# Mutations in a nanobody directed at Tai4

The target was Tai4, a type VI secretion system amidase immunity protein from Enterobacterales.

Target sequence: MKIRLLILMLLITSQSWGRQQTPREQAKQMAEAACLFQYEVINSRFTLGFPEEKAIQTSTIILTNYLEKNKKIAGDKFLSSIQRNIISQLRELEVNKEAVQQLKSPPLDFKDKFLSSCNGMKTEQLEAMHVFD

Starting nanobody, numbered sequentially along the chain: EVQLVESGGGLVQPGGSLTLSCAASGSTIKDDLVAWYRQAPGKKRELVAGILLGDDTFYADSVKGRFTISRDNAKNSVYLQMNSLRAEDTAVYYCAVRDYRGPDFGHWGQGTLVTVSS

Predicted complex (target, then binder):
């Protein structure tokens, strides 16, 4: 499976969250947080081989540290939403054996490509739900 | 930057025991996730055991009950106690560290060979 198709399939399985309007800068920050969390859960679960609960636990710590280091605030409802959605995303992904096999040994540039595509796509989704300016 | 050195590998008979050590230098790892992986010839690298903050541990099914991971923060080290060793445990064993406070990470040691042979 080509890396572009793998990334697109992962992004298609992402669930939308929130219908609240956000400013453009807030929408970008929320997208970055959600995309970081999704990447880290997928990497921990499939590339690093962690059990599901440990993959989510460690990725939550990484997300929390990212938000603290960058002095960013994401609301508790937003964080709870992305945590709830990740379980169904993992379950949908796990039935695709070809994708799972590729994620065990992903291309070296997979992280950068995933985050770039995810950030752009989720920022546009959040902007569509909010008017800022 | 953290550097990791594995030690304690060697040749052991089936049913025997070994203790692997992962010594960190350049930075403390007391707050980090540390995991042991192994790679047998011709096989993909696989998780063996991990230890989280607060000494929460997890293991691959193939080693549960036989292996124990532990941490000694005073020595900035993580250990893997391997008991009841089997031929299938023969591999190069690696420790790896994920820094929860850094942007990106993946620090690995050079590996230590464990051979289980009758």
């Amino acid at each position: 499976m080509k890396i572009r198709l793998l990334i697109l399939m992962l992004l298609i399985t992402s669930q939308s969250w929130g219908r609240q309007q956000t400013p453009r800068e807030q929408a970008k920050q929320m997208a970055e947080a959600a995309c970081l969390f999704q990447y880290e859960v997928i990497n921990s679960r499939f590339t690093l081989g962690f059990p599901e609960e440990k993959a989510i636990q460690t990725s939550t710590i990484i997300l929390t540290n990212y938000l603290e280091k960058n002095k960013k605030i994401a609301g508790d409802k937003f964080l709870s939403s992305i945590q709830r959605n990740i379980i169904s995303q993992l379950r949908e992904l796990e039935v695709n054996k070809e994708a799972v096999q590729q994620l065990k040994s992903p291309p070296l540039d997979f992280k950068d490509k995933f985050l770039s595509s995810c950030n752009g796509m989720k920022t546009e989704q959040l902007e569509a739900m909010h008017v800022f300016d | 930057e953290v550097q990791l050195v594995e030690s304690g590998g060697g040749l052991v008979q089936p049913g025997g025991s070994l203790t692997l050590s992962c010594a960190a230098s350049g930075s403390t790892i007391k707050d980090d996730l540390v995991a042991w992986y192994r790679q047998a010839p011709g096989k993909k690298r696989e998780l063996v055991a991990g230890i989280l903050l607060g000494d929460d541990t997890f293991y691959a099914d193939s080693v549960k009950g036989r292996f124990t991971i532990s941490r000694d923060n005073a020595k900035n080290s993580v250990y893997l106690q391997m008991n009841s060793l089997r031929a299938e445990d023969t591999a190069v064993y690696y420790c790896a560290v994920r820094d929860y406070r850094g942007p990106d990470f993946g620090h690995w040691g050079q590996g230590t060979l464990v051979t289980v042979s009758s």

All structures and binding outcomes were predicted by computation, and none was measured.

## Y to L at position 100

This CDR3 mutation improved predicted binding, and the mutant became the running best. Leucine kept the tyrosine's packing against target I61 and I62 but lost both the packing and the backbone hydrogen bond with N65. Elsewhere, binder D56 gained a hydrogen bond to target Q57, while binder L52 lost contact with target K54. A smaller aliphatic side chain may have fitted the two isoleucines more comfortably.

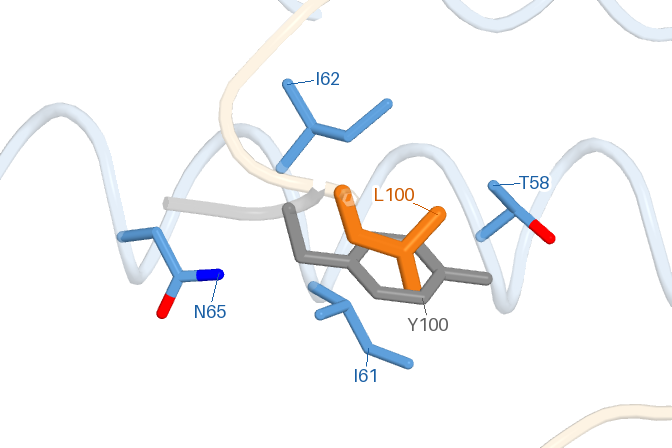
Y to L at position 100, with the old side chain gray, the new one orange and target T58, I61, I62 and N65 blue. Here and below, any dashes link polar atoms that lie close in one sampled model; the text follows the consensus of the predictions, so the two can differ.

## L to K at position 52 and L to Q at position 100

Predicted binding was greatly reduced. Binder L52, in CDR2, had rested against target Q57, and binder L100 against target I61 and I62, but the mutant could not be placed reliably. Polar side chains probably suited this packing poorly, although neither mutation was tested alone.

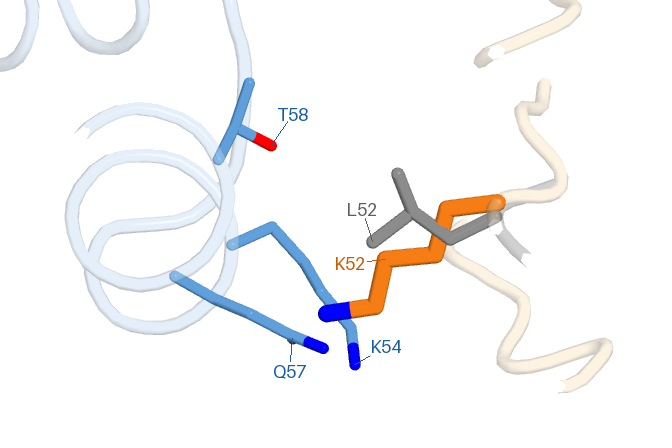
L to K at position 52, overlaid on the earlier pose beside target K54, Q57 and T58.

## L to H at position 52 and F to L at position 58

This pair sharply reduced predicted binding and left the binding mode uncertain. In the running best, L52 met target Q57, and its CDR2 neighbor F58 lay against target F50, P51 and K54. Leucine may have covered that patch less well than an aromatic ring, but the histidine could also have been responsible.

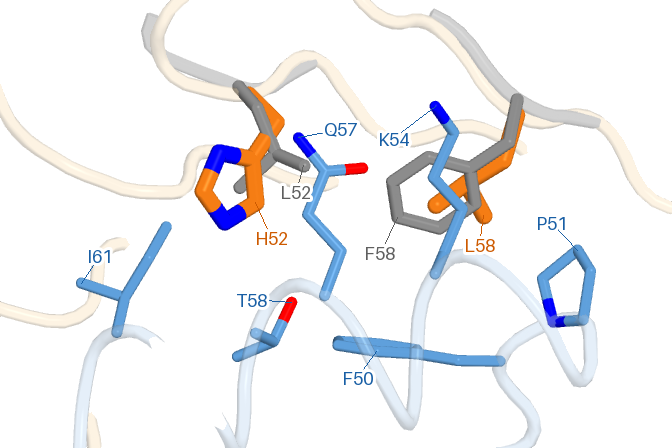
L to H at position 52 and F to L at position 58, overlaid on the earlier pose near target F50, P51, K54 and Q57.

## F to P at position 58

Proline alone greatly reduced predicted binding, and no dependable complex emerged. The mutation removed the ring that contacted target F50, P51 and K54. Because proline also restricts the backbone, local distortion may have added to the lost packing.

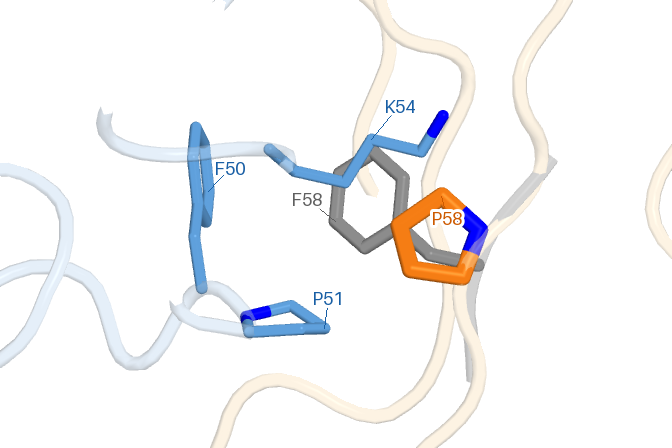
F to P at position 58, overlaid on the earlier pose beside target F50, P51 and K54.

## L to F at position 52 and D to N at position 56

Predicted binding was essentially unchanged, so the running best stood. Binder F52 reached beyond target Q57 to K54, T58 and I61, and binder L53 also met target I61. However, binder N56 only grazed target K54 and Q57, where aspartate had made a salt bridge and a hydrogen bond, respectively. Broader packing may have offset the lost polar interactions.

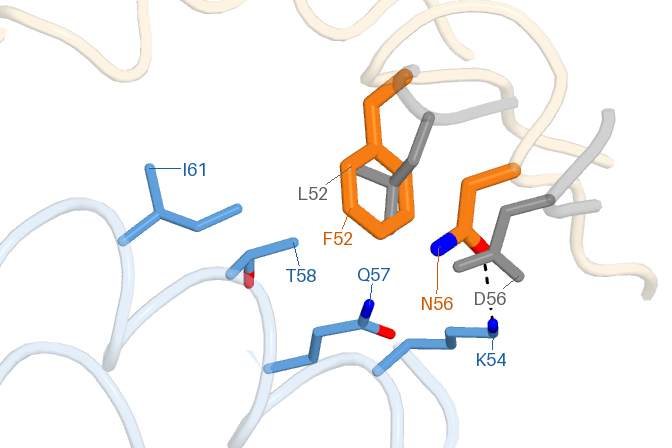
L to F at position 52 and D to N at position 56, with target K54, Q57, T58 and I61.

## L to Y at position 52, D to N at position 56, F to L at position 58 and R to Y at position 98

Together, these mutations strongly reduced predicted binding. They altered two CDR2 packing residues and removed the charges behind two salt bridges, from binder D56 to target K54 and from CDR3 residue R98 to target E40. The mutant had no trustworthy pose, and the individual effects could not be separated.

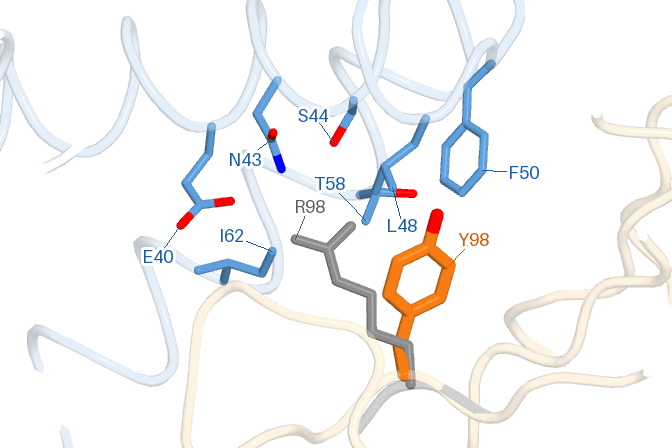
R to Y at position 98, overlaid on the earlier pose near target E40, S44 and L48.

## F to V at position 58 and P to L at position 103

A large reduction in predicted binding followed, with the nanobody's placement unresolved. Valine was probably too short to replace the ring against target F50, P51 and K54. Replacing binder P103, which had touched target K111, may also have loosened CDR3.

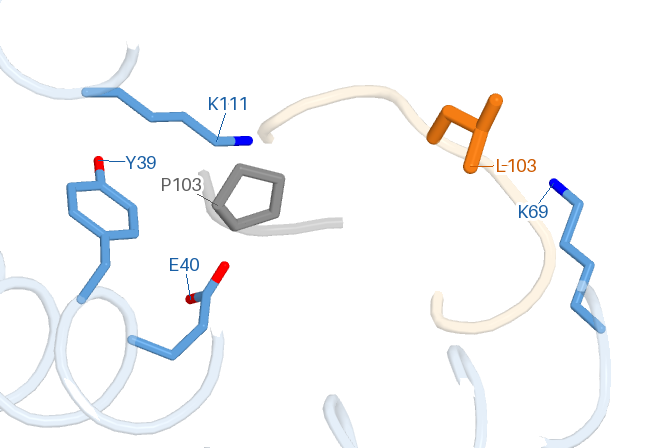
P to L at position 103, overlaid on the earlier pose with target Y39, E40, K69 and K111.

## L to S at position 52 and D to S at position 56

The double serine mutant had far lower predicted binding and no reliable pose. Binder L52 and D56 had both contacted target Q57, and the aspartate had paired with target K54. Small, neutral serines plausibly gave up both packing and charge pairing without compensation.

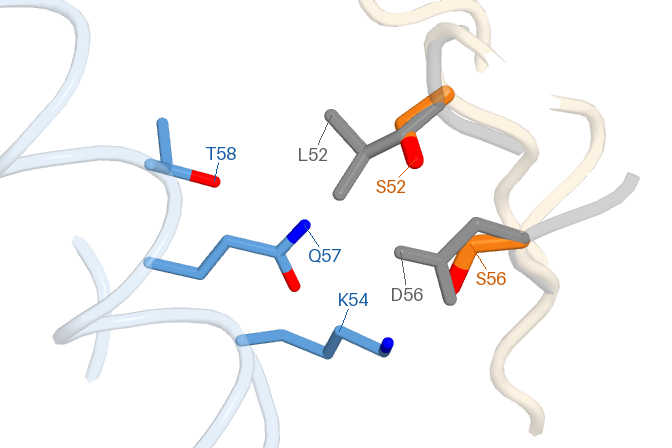
L to S at position 52 and D to S at position 56, overlaid on the earlier pose beside target K54, Q57 and T58.

## F to Q at position 58, R to W at position 98, L to F at position 100 and P to R at position 103

Predicted binding was severely reduced, and the new contacts could not be established. The mutant lacked the ring against target F50 and the charge paired with target E40. It also put more bulk where leucine had met target I61 and I62, and a positive charge where proline had met target K111. Any of these could have contributed.

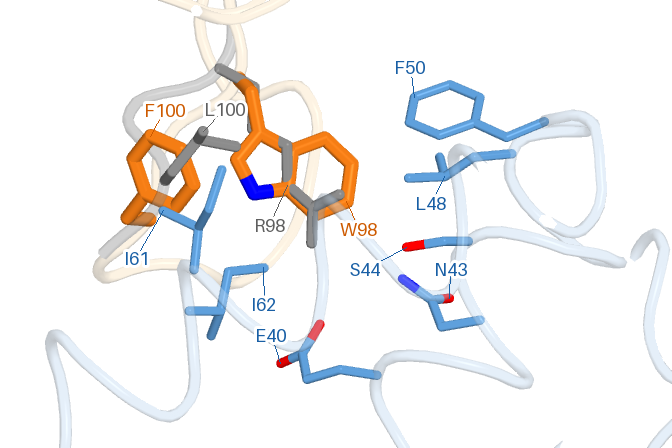
R to W at position 98 and L to F at position 100, overlaid on the earlier pose near target E40, L48, I61 and I62.

## L to T at position 33

Threonine at this CDR1 position reduced predicted binding. Leucine had packed against target F50 and T58, whereas threonine kept the first contact and hydrogen-bonded to the second residue. The new bond apparently did not repay the loss of nonpolar surface.

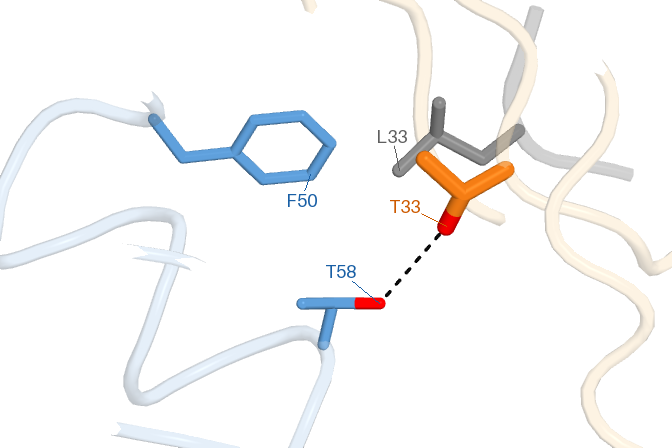
L to T at position 33, with target F50 and T58.

## D to L at position 104

Predicted binding was reduced by this CDR3 mutation. The aspartate had only brushed target N43, and leucine made no persistent contact with Tai4, so the contacts did not explain the result.

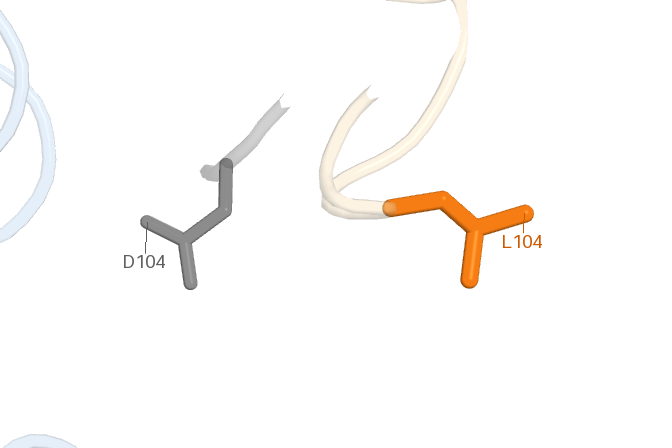
D to L at position 104, with the old binder overlaid on the new pose and no target residue close enough to draw.

## R to Y at position 98 and G to Y at position 102

The two tyrosines improved predicted binding and joined L100 in the running best. At position 98, a salt bridge to target E40 and a hydrogen bond to target S44 gave way to packing against target L48. Binder G102 had skimmed target I62, whereas Y102 lightly touched target K69, and binder P103 now settled against target I62. The salt bridge was thus dispensable in this combination, perhaps because nonpolar packing replaced it, but neither mutation could be credited alone.

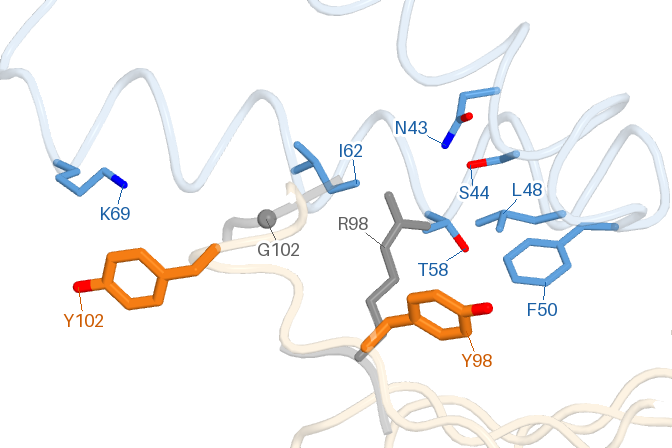
R to Y at position 98 and G to Y at position 102, near target S44, L48, I62 and K69.

## L to F at position 52, L to P at position 53, R to Y at position 101 and F to L at position 105

Predicted binding improved, and all four mutations were carried forward. Binder F52 spread across target K54, Q57, T58 and I61, where leucine had met only Q57. In CDR3, Y101 kept the arginine's backbone hydrogen bond to target K69 and added packing against target N65 and K69. Binder Y102 also closed onto that lysine. Binder positions 53 and 105 made no lasting contact before or after.

The new aromatic rings offered the likeliest explanation, although no mutation was isolated. Unlike the earlier F52 mutant, this one retained D56 and its salt bridge.

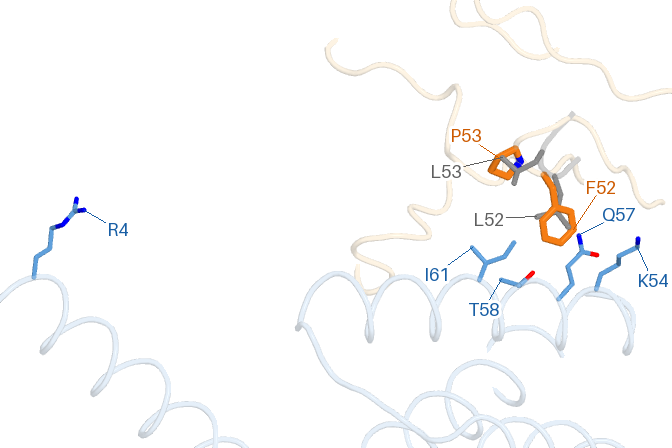
L to F at position 52 and L to P at position 53, near target K54, Q57, T58 and I61.

## Y to D at position 98

Aspartate greatly reduced predicted binding and yielded no credible pose. In the running best, Y98 now hydrogen-bonded to target E40 and lay against target L48 and I62. The short, acidic replacement probably lost that packing and repelled the glutamate.

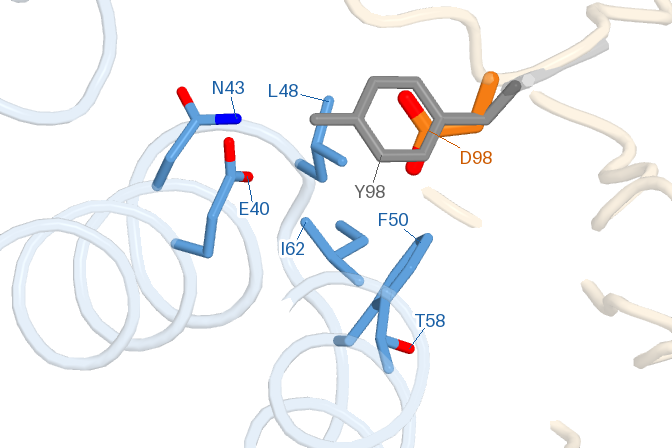
Y to D at position 98, overlaid on the earlier pose near target E40, L48 and I62.

## L to Y at position 100

Restoring the original tyrosine sharply reduced predicted binding, leaving the complex poorly defined. Binder L100 had packed against target I61 and I62 and had regained the backbone hydrogen bond to target N65. Since the starting design accommodated tyrosine, the remodeled CDR3 may have left less room for it.

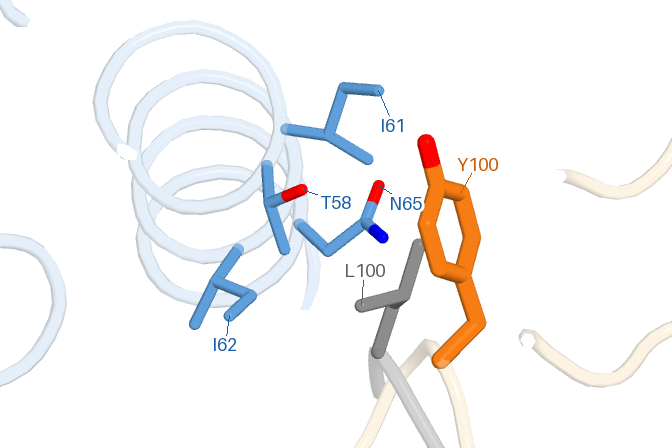
L to Y at position 100, with target T58, I61, I62 and N65.

## The final design and what Tai4 favored

The overall best design carried F52, P53, Y98, L100, Y101, Y102 and L105, and its predicted binding was greatly improved over the start, with a confidently modeled interface.

Final sequence: EVQLVESGGGLVQPGGSLTLSCAASGSTIKDDLVAWYRQAPGKKRELVAGIFPGDDTFYADSVKGRFTISRDNAKNSVYLQMNSLRAEDTAVYYCAVYDLYYPDLGHWGQGTLVTVSS

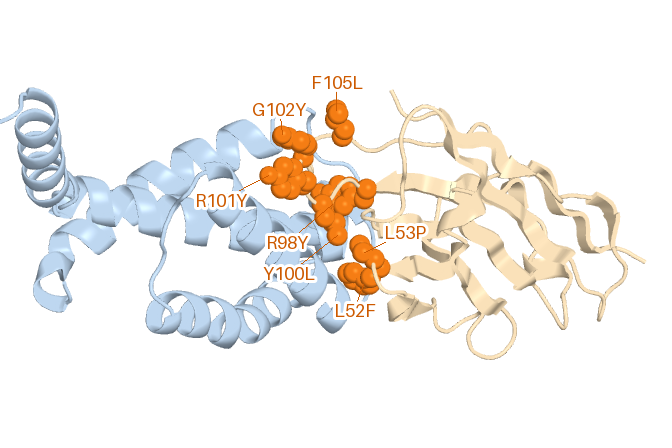
The final complex, with Tai4 pale blue, the nanobody pale orange and side chains that differ from the start as orange spheres.

The predictions favored nonpolar and aromatic cover for target L48, F50 and P51. Binder L33, F58 and framework L47 gathered around target F50, while framework Y37 packed against target L48 and hydrogen-bonded to its backbone. Neither framework residue was varied.

Along the target's helical surface from K54 to K69, the predictions favored broad packing with a few polar anchors. Phenylalanine at binder position 52 spanned target K54 to I61, aspartate at 56 paired with target K54, and leucine at 100 fitted target I61 and I62. Tyrosines at binder positions 101 and 102 together covered target N65 and K69, and another at 98 linked target E40, L48 and I62, assisted by binder P103. The gains involving these new aromatics all came from combined mutations.

The predictions disfavored threonine at binder position 33, proline at 58, aspartate at 98, tyrosine at 100 and, for unclear reasons, leucine at 104. Every mutant that lost F58 or P103, or placed K, H, Y or S at position 52, also had much lower predicted binding, although nearly all of these carried other mutations.